User: The target is an EthD domain-containing protein.

Target sequence: MPLKLWISREEEAEIPNFKNHEEARKYFKERYGDAFQLSEPFKVDGEQVYSYMYIVDKEKFNEMQKYMEKHNTRLINAGDPETQGFMESYQSILIFEDGRLSITH

Starting nanobody, numbered sequentially along the chain: QVQLVESGGGLVQAGGSLRLSCAASGFRVGYNNMYWYRQAPGKEREWVAAILYSDSRTEYADSVKGRFTISRDNAKNTVYLQMNSLKPEDTAVYYCYVFRRRHYWGQGTQVTVSA

Predicted starting complex, target first:
Amino acid sequence: MPLKLWISREEEAEIPNFKNHEEARKYFKERYGDAFQLSEPFKVDGEQVYSYMYIVDKEKFNEMQKYMEKHNTRLINAGDPETQGFMESYQSILIFEDGRLSITH
Amino acid sequence: QVQLVESGGGLVQAGGSLRLSCAASGFRVGYNNMYWYRQAPGKEREWVAAILYSDSRTEYADSVKGRFTISRDNAKNTVYLQMNSLKPEDTAVYYCYVFRRRHYWGQGTQVTVSA
Repeated sequence: MPLKLWISREEEAEIPNFKNHEEARKYFKERYGDAFQLSEPFKVDGEQVYSYMYIVDKEKFNEMQKYMEKHNTRLINAGDPETQGFMESYQSILIFEDGRLSITH
Repeated sequence: QVQLVESGGGLVQAGGSLRLSCAASGFRVGYNNMYWYRQAPGKEREWVAAILYSDSRTEYADSVKGRFTISRDNAKNTVYLQMNSLKPEDTAVYYCYVFRRRHYWGQGTQVTVSA
């Protein structure tokens, strides 16, 4: 399957403001479909945050998932040559309860 | 600009303790998995510890489990490595690391453990 492009800073600048998490989630899901997946919700300093993955390299992402299952870990050791390309396979998108975004660039 | 600056290294006797700091800028440590690595002379860089952003779970290399503790202070945007019961084999340059579209490494801080 062909690689997808990461969301650029220019593309992010054109994303509308959202009033809450659900509105933002719908926008990304509508635009990116199955490539946009929830990783897990978490709290930072008492604030609820939703961590999403925008999968840009599905084959490498699947290899990463298999690696994590095999080693019973959620950590990718950057010093291990076996893991090359794993962390590049997706772009992190954080959505806050109030609809703010933090897209990793 | 993503920047990582380690500090707190030094010379310590075996059995002693040190606390390393990694001051981060250009991103929030609370939103990223953060790692410590080390490299001894003539050896490959090796993973030491990590702290996950999502649940603050910590993981450690077997060689340091029970002796080292990784932590973070989101208000100071800083990650720490508390190193206890130090051994001569812990002698290395210690590096802070984060992945954000690229691999970012600090410049490192030297830890030397004398017998």

Advisor: All structures and binding effects here are predictions rather than measurements, and could be mistaken.

User: The binder's Tyr31 rests on target Val44, Leu94 and Phe96, and its Glu59 on target Leu75. In which direction do Tyr31Met and Glu59Leu push binding?

Advisor: Sharply downward, by prediction. The mutant has no reliable pose, so neither replacement can be singled out. The start remains the working design.

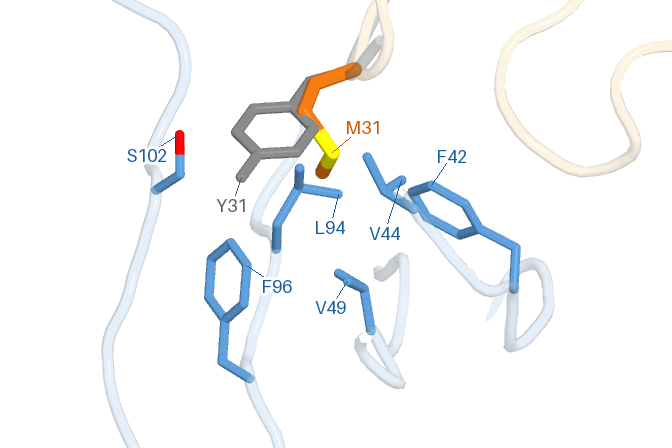
Tyr31Met overlaid on the earlier pose near Val44, Leu94 and Phe96, with the old side chain gray, the new orange and target residues blue. These views use one predicted model apiece and draw its polar contacts as dashes; the text counts only contacts that most of the models share.

User: Binder Ser54 hydrogen-bonds to target Glu40 and touches Phe42, while binder Arg100 lies against target Thr104. What do Ser54Asp and Arg100Gly do to affinity?

Advisor: They greatly lower predicted affinity, and no dependable pose emerges. Aspartate might repel the target's Glu40, and glycine leaves no side chain for Thr104.

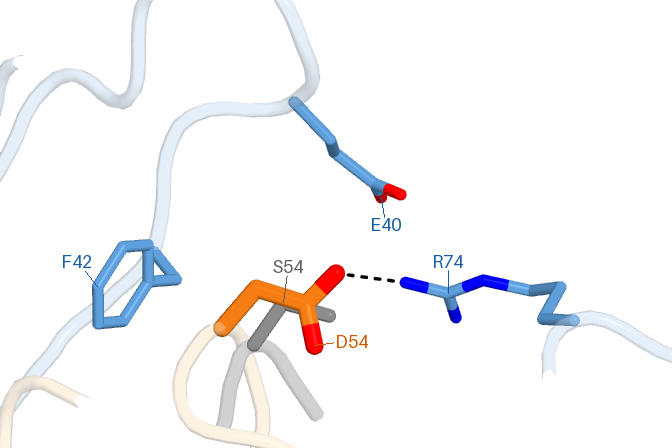
Ser54Asp with target Glu40, Phe42 and Arg74.

User: Binder Tyr35 grazes target Leu75, Ile76 and Met87; Arg100 meets target Thr104, and Arg101 target Trp6 and His105. How does Tyr35Arg with Arg100Lys and Arg101Lys stack up against the working design?

Advisor: Far behind in predicted binding, with its placement uncertain. The lysines conserve charge, but arginine at 35 may put a new charge beside hydrophobic target residues.

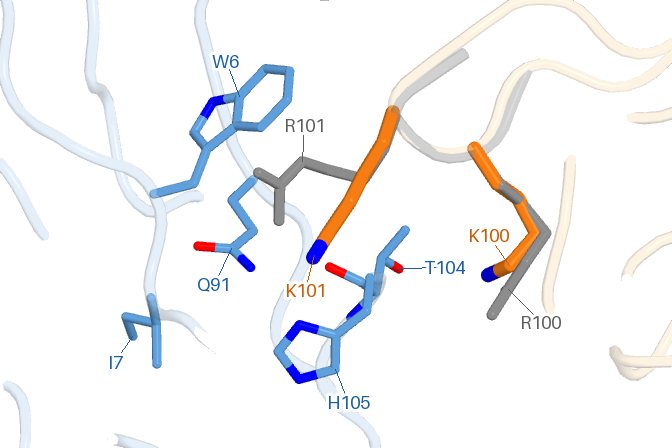
Arg100Lys and Arg101Lys overlaid on the earlier pose near target Trp6, Thr104 and His105.

User: Next come Ser54Gly, Asp55Gly and Tyr97Val. Ser54 contacts target Glu40 and Phe42, Asp55 salt-bridges target Arg74 while close to Glu40, and Tyr97 covers target Ala78 and Met87. Stronger or weaker?

Advisor: Weaker, as modelled. Gly54 only brushes the target, and Gly55 and Val97 make no lasting contact. Binder Asn74 and His103 also lose their hydrogen bonds to target Asp45 and Glu88. The smaller residues probably leave too much surface uncovered.

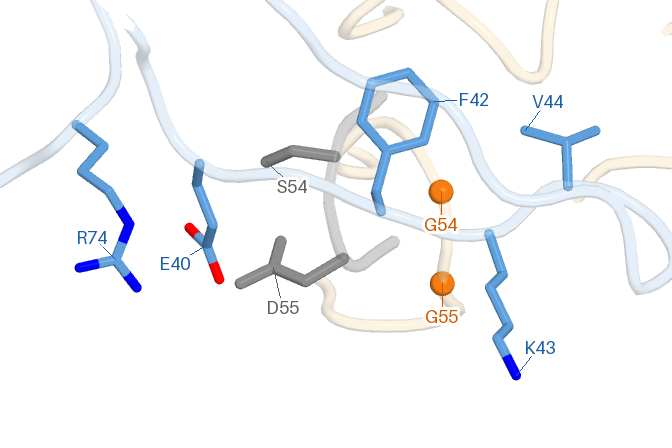
Ser54Gly and Asp55Gly with target Glu40, Phe42 and Arg74.

User: Binder Tyr31 sits on target Val44, Leu94 and Phe96. Binder Tyr53 touches target Phe42 and hydrogen-bonds to Ser51. Is binding preserved with Tyr31Leu and Tyr53Leu?

Advisor: Preserved and improved, the prediction says, so this becomes the working design. Leu31 keeps all three partners and adds target Phe42, while Leu53 keeps only Phe42. Branched nonpolar side chains may fit this hydrophobic patch well enough to outweigh losing two hydrogen bonds, the one to Ser51 and binder Tyr37's to target Asn77.

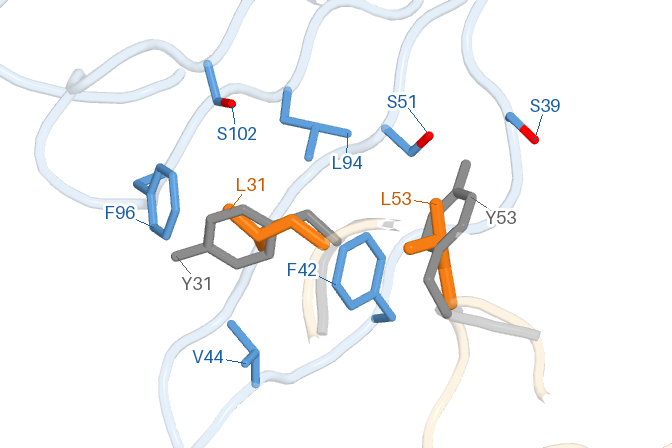
Tyr31Leu and Tyr53Leu with target Phe42, Val44, Ser51, Leu94 and Phe96.

User: Binder Leu31 occupies that patch, Asp55 now hydrogen-bonds to the backbone of target Lys43, and Phe99 leans on target Met87 and Glu88. Is binding better after Leu31Gln, Asp55Asn and Phe99His, or not?

Advisor: Not. It is predicted to be much worse, without a trustworthy pose. Making two nonpolar contact residues polar is a plausible cause.

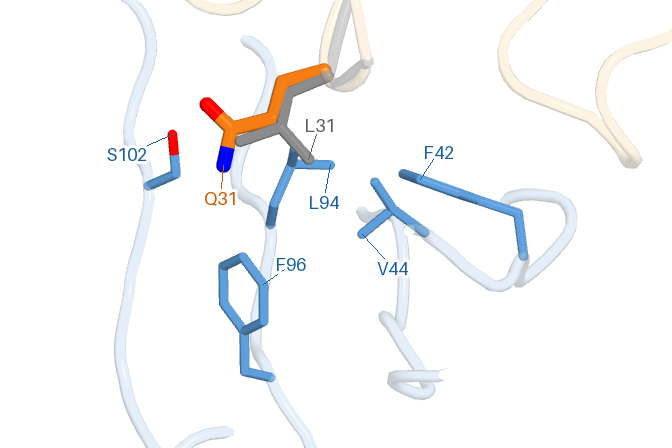
Leu31Gln overlaid on the earlier pose near target Phe42, Val44, Leu94 and Phe96.

User: Binder Leu53 touches target Phe42, Tyr97 target Ala78, and Phe99 target Met87 and Glu88. Which way do Leu53Ser, Tyr97His and Phe99Leu push binding?

Advisor: Steeply downward in the prediction. Ser53 still meets Phe42, but His97 hardly reaches Ala78 and Leu99 holds only Met87. Binder His103 loses its hydrogen bond to target Glu88. The larger rings in CDR3, the third binding loop, probably cover this area better.

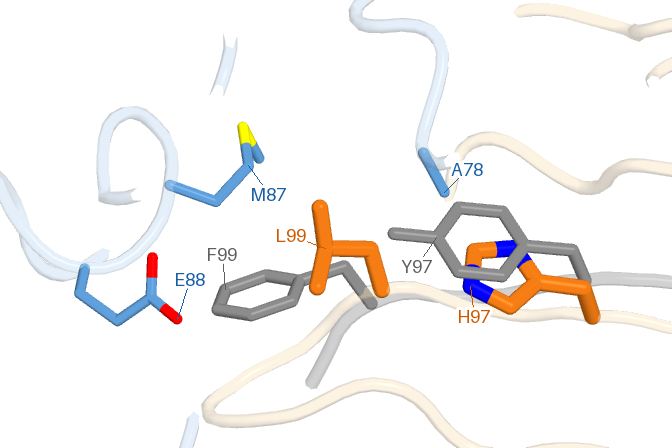
Tyr97His and Phe99Leu with target Ala78, Met87 and Glu88.

User: Binder Gly30 skims target Phe42 and Val44, and Arg101 lies on target Trp6 and His105. What do Gly30Pro and Arg101Lys do to affinity?

Advisor: They raise computed affinity, and both enter the working design. Pro30 settles against Val44, and Lys101 keeps both of arginine's partners. Proline may add nonpolar contact while stiffening CDR1, though its share isn't isolated. Lysine at 101 alone seems unlikely to explain the earlier triple mutant's drop.

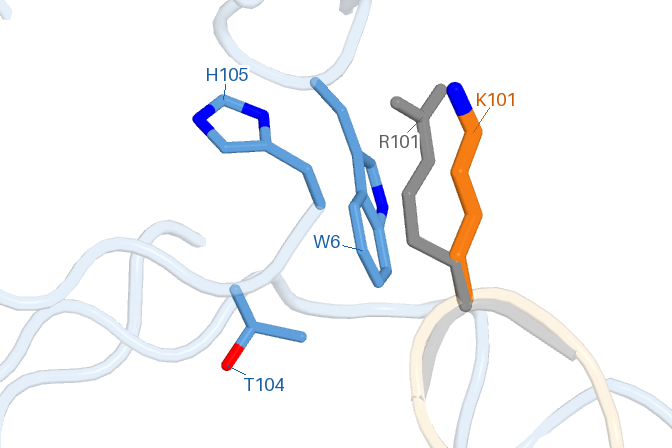
Arg101Lys with target Trp6, Thr104 and His105.

User: Binder Ala50 just grazes target Leu75, and Phe99 now contacts target Trp6, Met87 and Glu88. How does Ala50Trp with Phe99His compare with the working design?

Advisor: Behind it in predicted binding. Trp50 reaches target Arg74 and Leu75, and His99 hydrogen-bonds to Glu88 but lets go of Trp6. Binder Tyr97 and Lys101 lose target Met87 and His105, respectively. The added contacts may not repay the looser CDR3 packing.

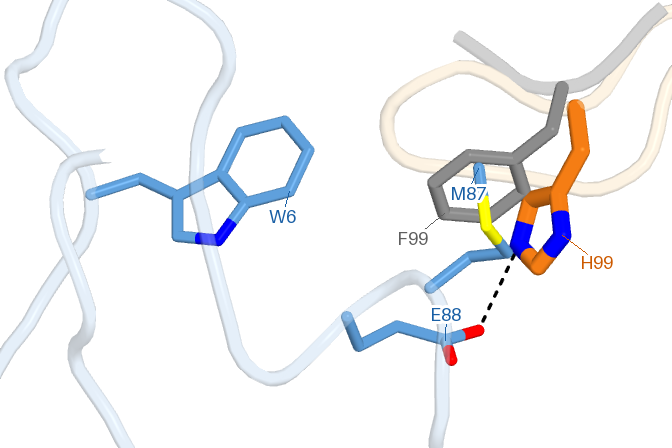
Phe99His with target Trp6, Met87 and Glu88.

User: Binder Leu31 currently touches target Phe42, Leu94 and Phe96, and Leu53 touches Phe42. With Leu31Tyr and Leu53Tyr, is binding stronger or weaker?

Advisor: Weaker, by prediction. Tyr31 trades Phe42 for Val44, Tyr53 regains its hydrogen bond to target Ser51, and binder Tyr35 and Tyr37 gain hydrogen bonds too. This reverses the leucine pair and agrees with that result, suggesting that nonpolar fit matters more here than extra hydrogen bonds.

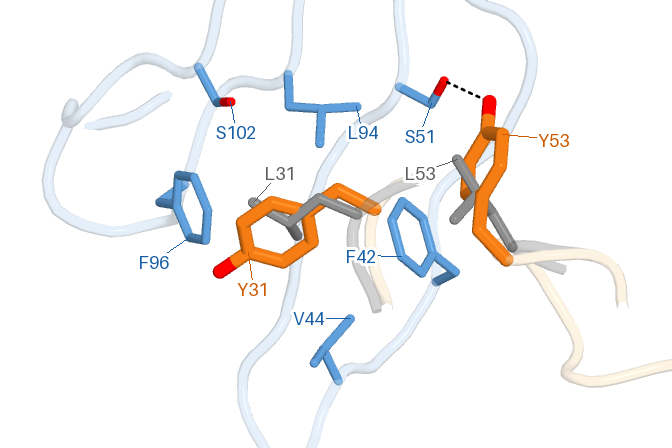
Leu31Tyr and Leu53Tyr with target Phe42, Val44, Ser51, Leu94 and Phe96.

User: Binder Leu31 has those same partners, and Phe99 spans target Trp6, Met87 and Glu88. Does binding survive Leu31Phe and Phe99Ile?

Advisor: No, modelled binding is heavily reduced. Phe31 contacts target Val44, Leu94, Phe96 and Ser102 but misses Phe42, and Ile99 retains only Met87. Both remain hydrophobic, so shape is the likely problem.

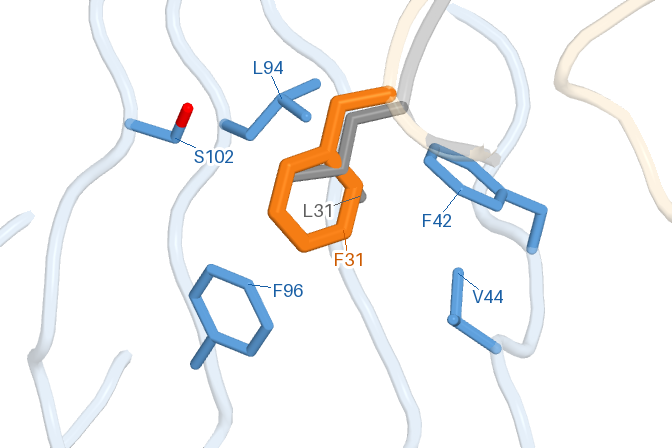
Leu31Phe with target Phe42, Val44, Leu94, Phe96 and Ser102.

User: In CDR2, Ala50 brushes target Leu75, Leu53 touches target Phe42, and Ser54 hydrogen-bonds to target Glu40. Is binding better after Ala50Met, Leu53Pro and Ser54Val?

Advisor: Better, yes, as predicted, and all three join the working design. Met50 reaches target Arg74 and Leu75, Pro53 stays on Phe42, and Val54 swaps the hydrogen bond for packing against Glu40 and Phe42. Binder Leu31 recovers target Val44, and Tyr37 its bond to target Asn77. Fuller nonpolar contact and a stiffer loop may both help.

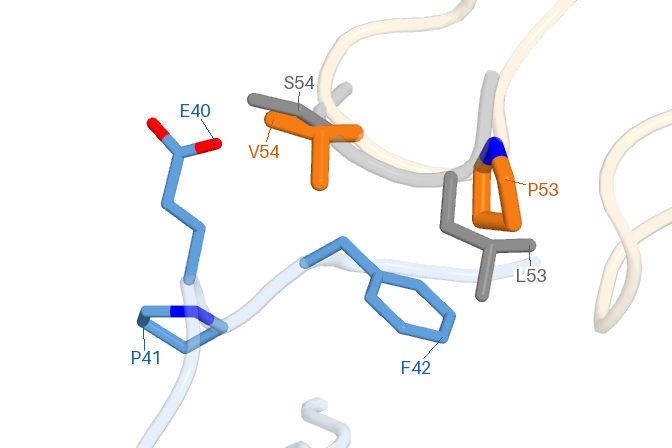
Leu53Pro and Ser54Val with target Glu40, Pro41 and Phe42.

User: Binder Leu52 rests on target Arg74, Pro53 on target Phe42, and Val54 on target Glu40 and Phe42. Where do Leu52Tyr, Pro53Ile and Val54Ile push binding?

Advisor: Downward, according to the prediction. All three keep their partners, though binder Met50 loses target Arg74. The contacts explain little; extra bulk or the loss of proline's rigidity could be responsible.

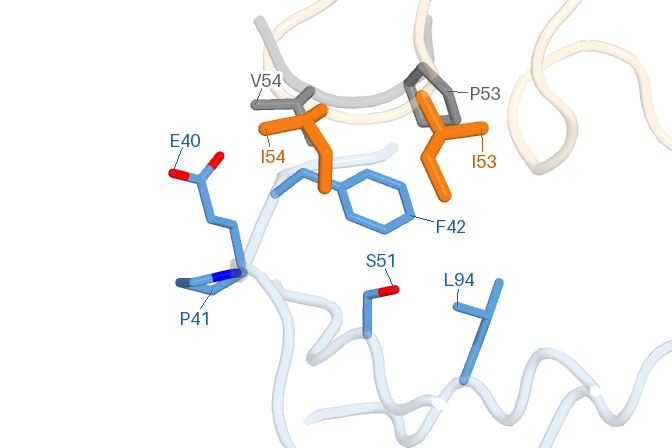
Pro53Ile and Val54Ile with target Glu40, Pro41 and Phe42.

User: With Val54 on target Glu40 and Phe42, and Tyr97 on target Ala78, what do Val54Ile and Tyr97Leu do to affinity?

Advisor: They lower expected affinity considerably. Ile54 keeps valine's contacts, but Leu97 scarcely meets Ala78, and binder His103 loses its bond to target Glu88. That bond also vanished with valine or histidine at 97, so tyrosine may support its neighbor.

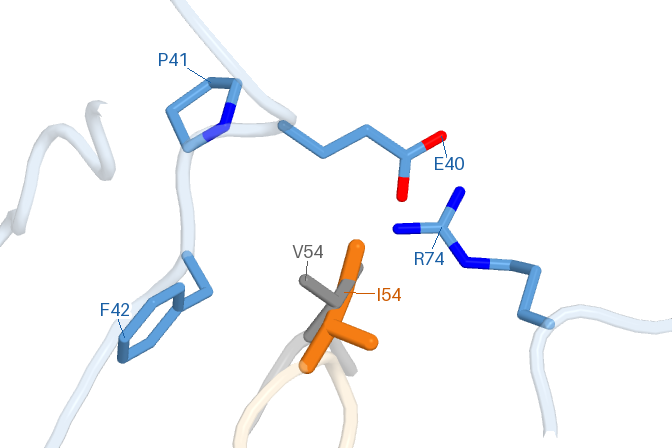
Val54Ile with target Glu40, Phe42 and Arg74.

User: Binder Phe99 contacts target Trp6, Met87 and Glu88, and Arg100 target Thr104. How does Phe99Tyr with Arg100Gly stack up against the working design?

Advisor: Far behind in computed binding. Tyr99 hydrogen-bonds to both the side chain and backbone of Glu88 but loses Trp6, and Gly100 makes only glancing contacts. A new backbone hydrogen bond between binder Lys101 and target His105 doesn't rescue it. Lost packing or a floppier loop may outweigh these gains.

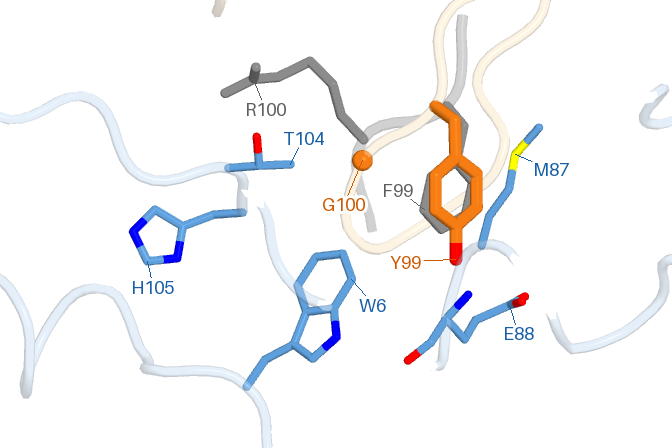
Phe99Tyr and Arg100Gly with target Trp6, Met87, Glu88, Thr104 and His105.

User: Binder Leu52 lies against target Arg74, and Arg100 against target Thr104. Do Leu52Ser and Arg100His make binding stronger or weaker?

Advisor: Much weaker, by prediction, and the pose is unresolved. Both side chains get shorter and may fall short of their partners, though that is only an inference.

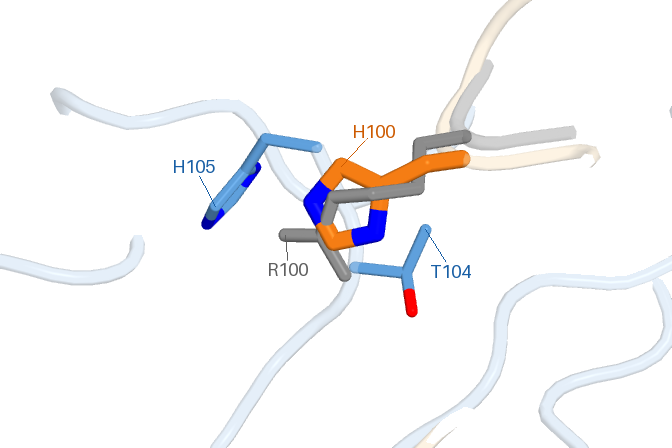
Arg100His with target Thr104 and His105.

User: Binder Pro30 touches target Val44, Leu52 target Arg74, and Lys101 target Trp6 and His105. Is binding preserved with Pro30Leu, Leu52Met and Lys101Ser?

Advisor: No, the predicted loss is large. Each replacement keeps its partners, and only binder Met50's contact with target Arg74 disappears, so the contacts don't account for a drop this size.

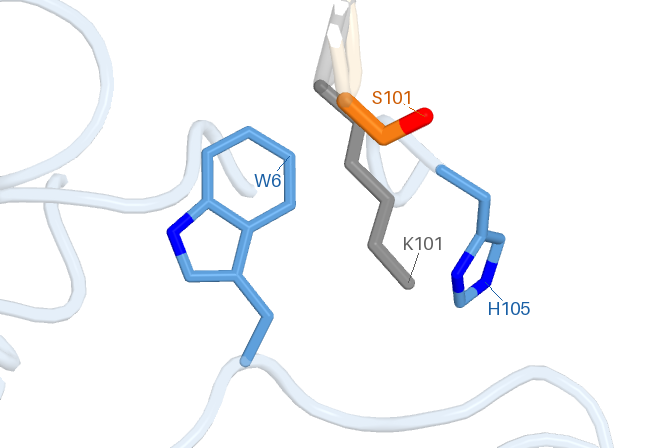
Lys101Ser with target Trp6 and His105.

User: Binder Pro53 and Val54 share target Phe42, Val54 also meets target Glu40, and Tyr97 covers target Ala78. Is binding better after Pro53Leu, Val54Tyr and Tyr97Val, or not?

Advisor: Not. It is modelled as far worse, with no convincing pose. Leucine served at 53 before, so suspicion leans toward crowding at 54 or the missing ring at 97.

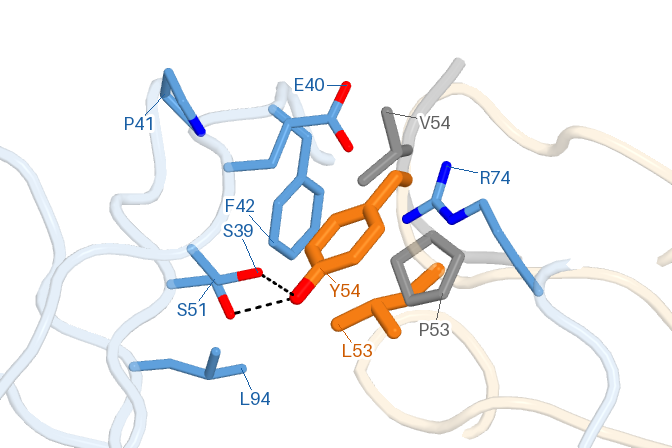
Pro53Leu and Val54Tyr with target Glu40, Pro41 and Phe42.

User: Which design is best overall?

Advisor: The working design, which differs from the start by Gly30Pro, Tyr31Leu, Ala50Met, Tyr53Pro, Ser54Val and Arg101Lys. Its predicted binding is far better than the start's, with a confidently modelled interface.

Final sequence: QVQLVESGGGLVQAGGSLRLSCAASGFRVPLNNMYWYRQAPGKEREWVAMILPVDSRTEYADSVKGRFTISRDNAKNTVYLQMNSLKPEDTAVYYCYVFRKRHYWGQGTQVTVSA

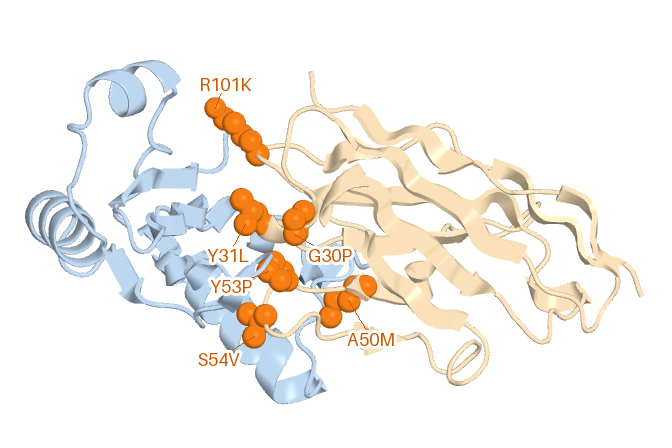
The whole final complex, with the target pale blue, the binder pale orange and the side chains that differ from the start as orange spheres.

User: What does this target want from a binder?

Advisor: The predictions favor compact nonpolar side chains on the target's strand patch of Phe42, Val44, Leu94 and Phe96: leucine at binder position 31, flanked by prolines at 30 and 53 and valine at 54. Against the target's Arg74 and Leu75 loop, they favor methionine at 50 and leucine at 52, with binder Tyr35 and Trp47 also on Leu75.

In CDR3, they favor Tyr97 on target Ala78, Phe99 across target Trp6, Met87 and Glu88, and long side chains in Arg100 and Lys101 against target Thr104, Trp6 and His105. Hydrogen bonds from binder Tyr37, Glu59, Asn74 and His103 to target Asn77, Thr73, Asp45 and Glu88, respectively, round out the interface.

Every mutant that replaced Leu52, Tyr97, Phe99 or Arg100 fell behind, although replacements always came in groups, so individual effects remain inferred. The predictions argue for avoiding polar or aromatic residues at 31, acidic or bulky ones at 54, and any trade of close packing for an extra hydrogen bond.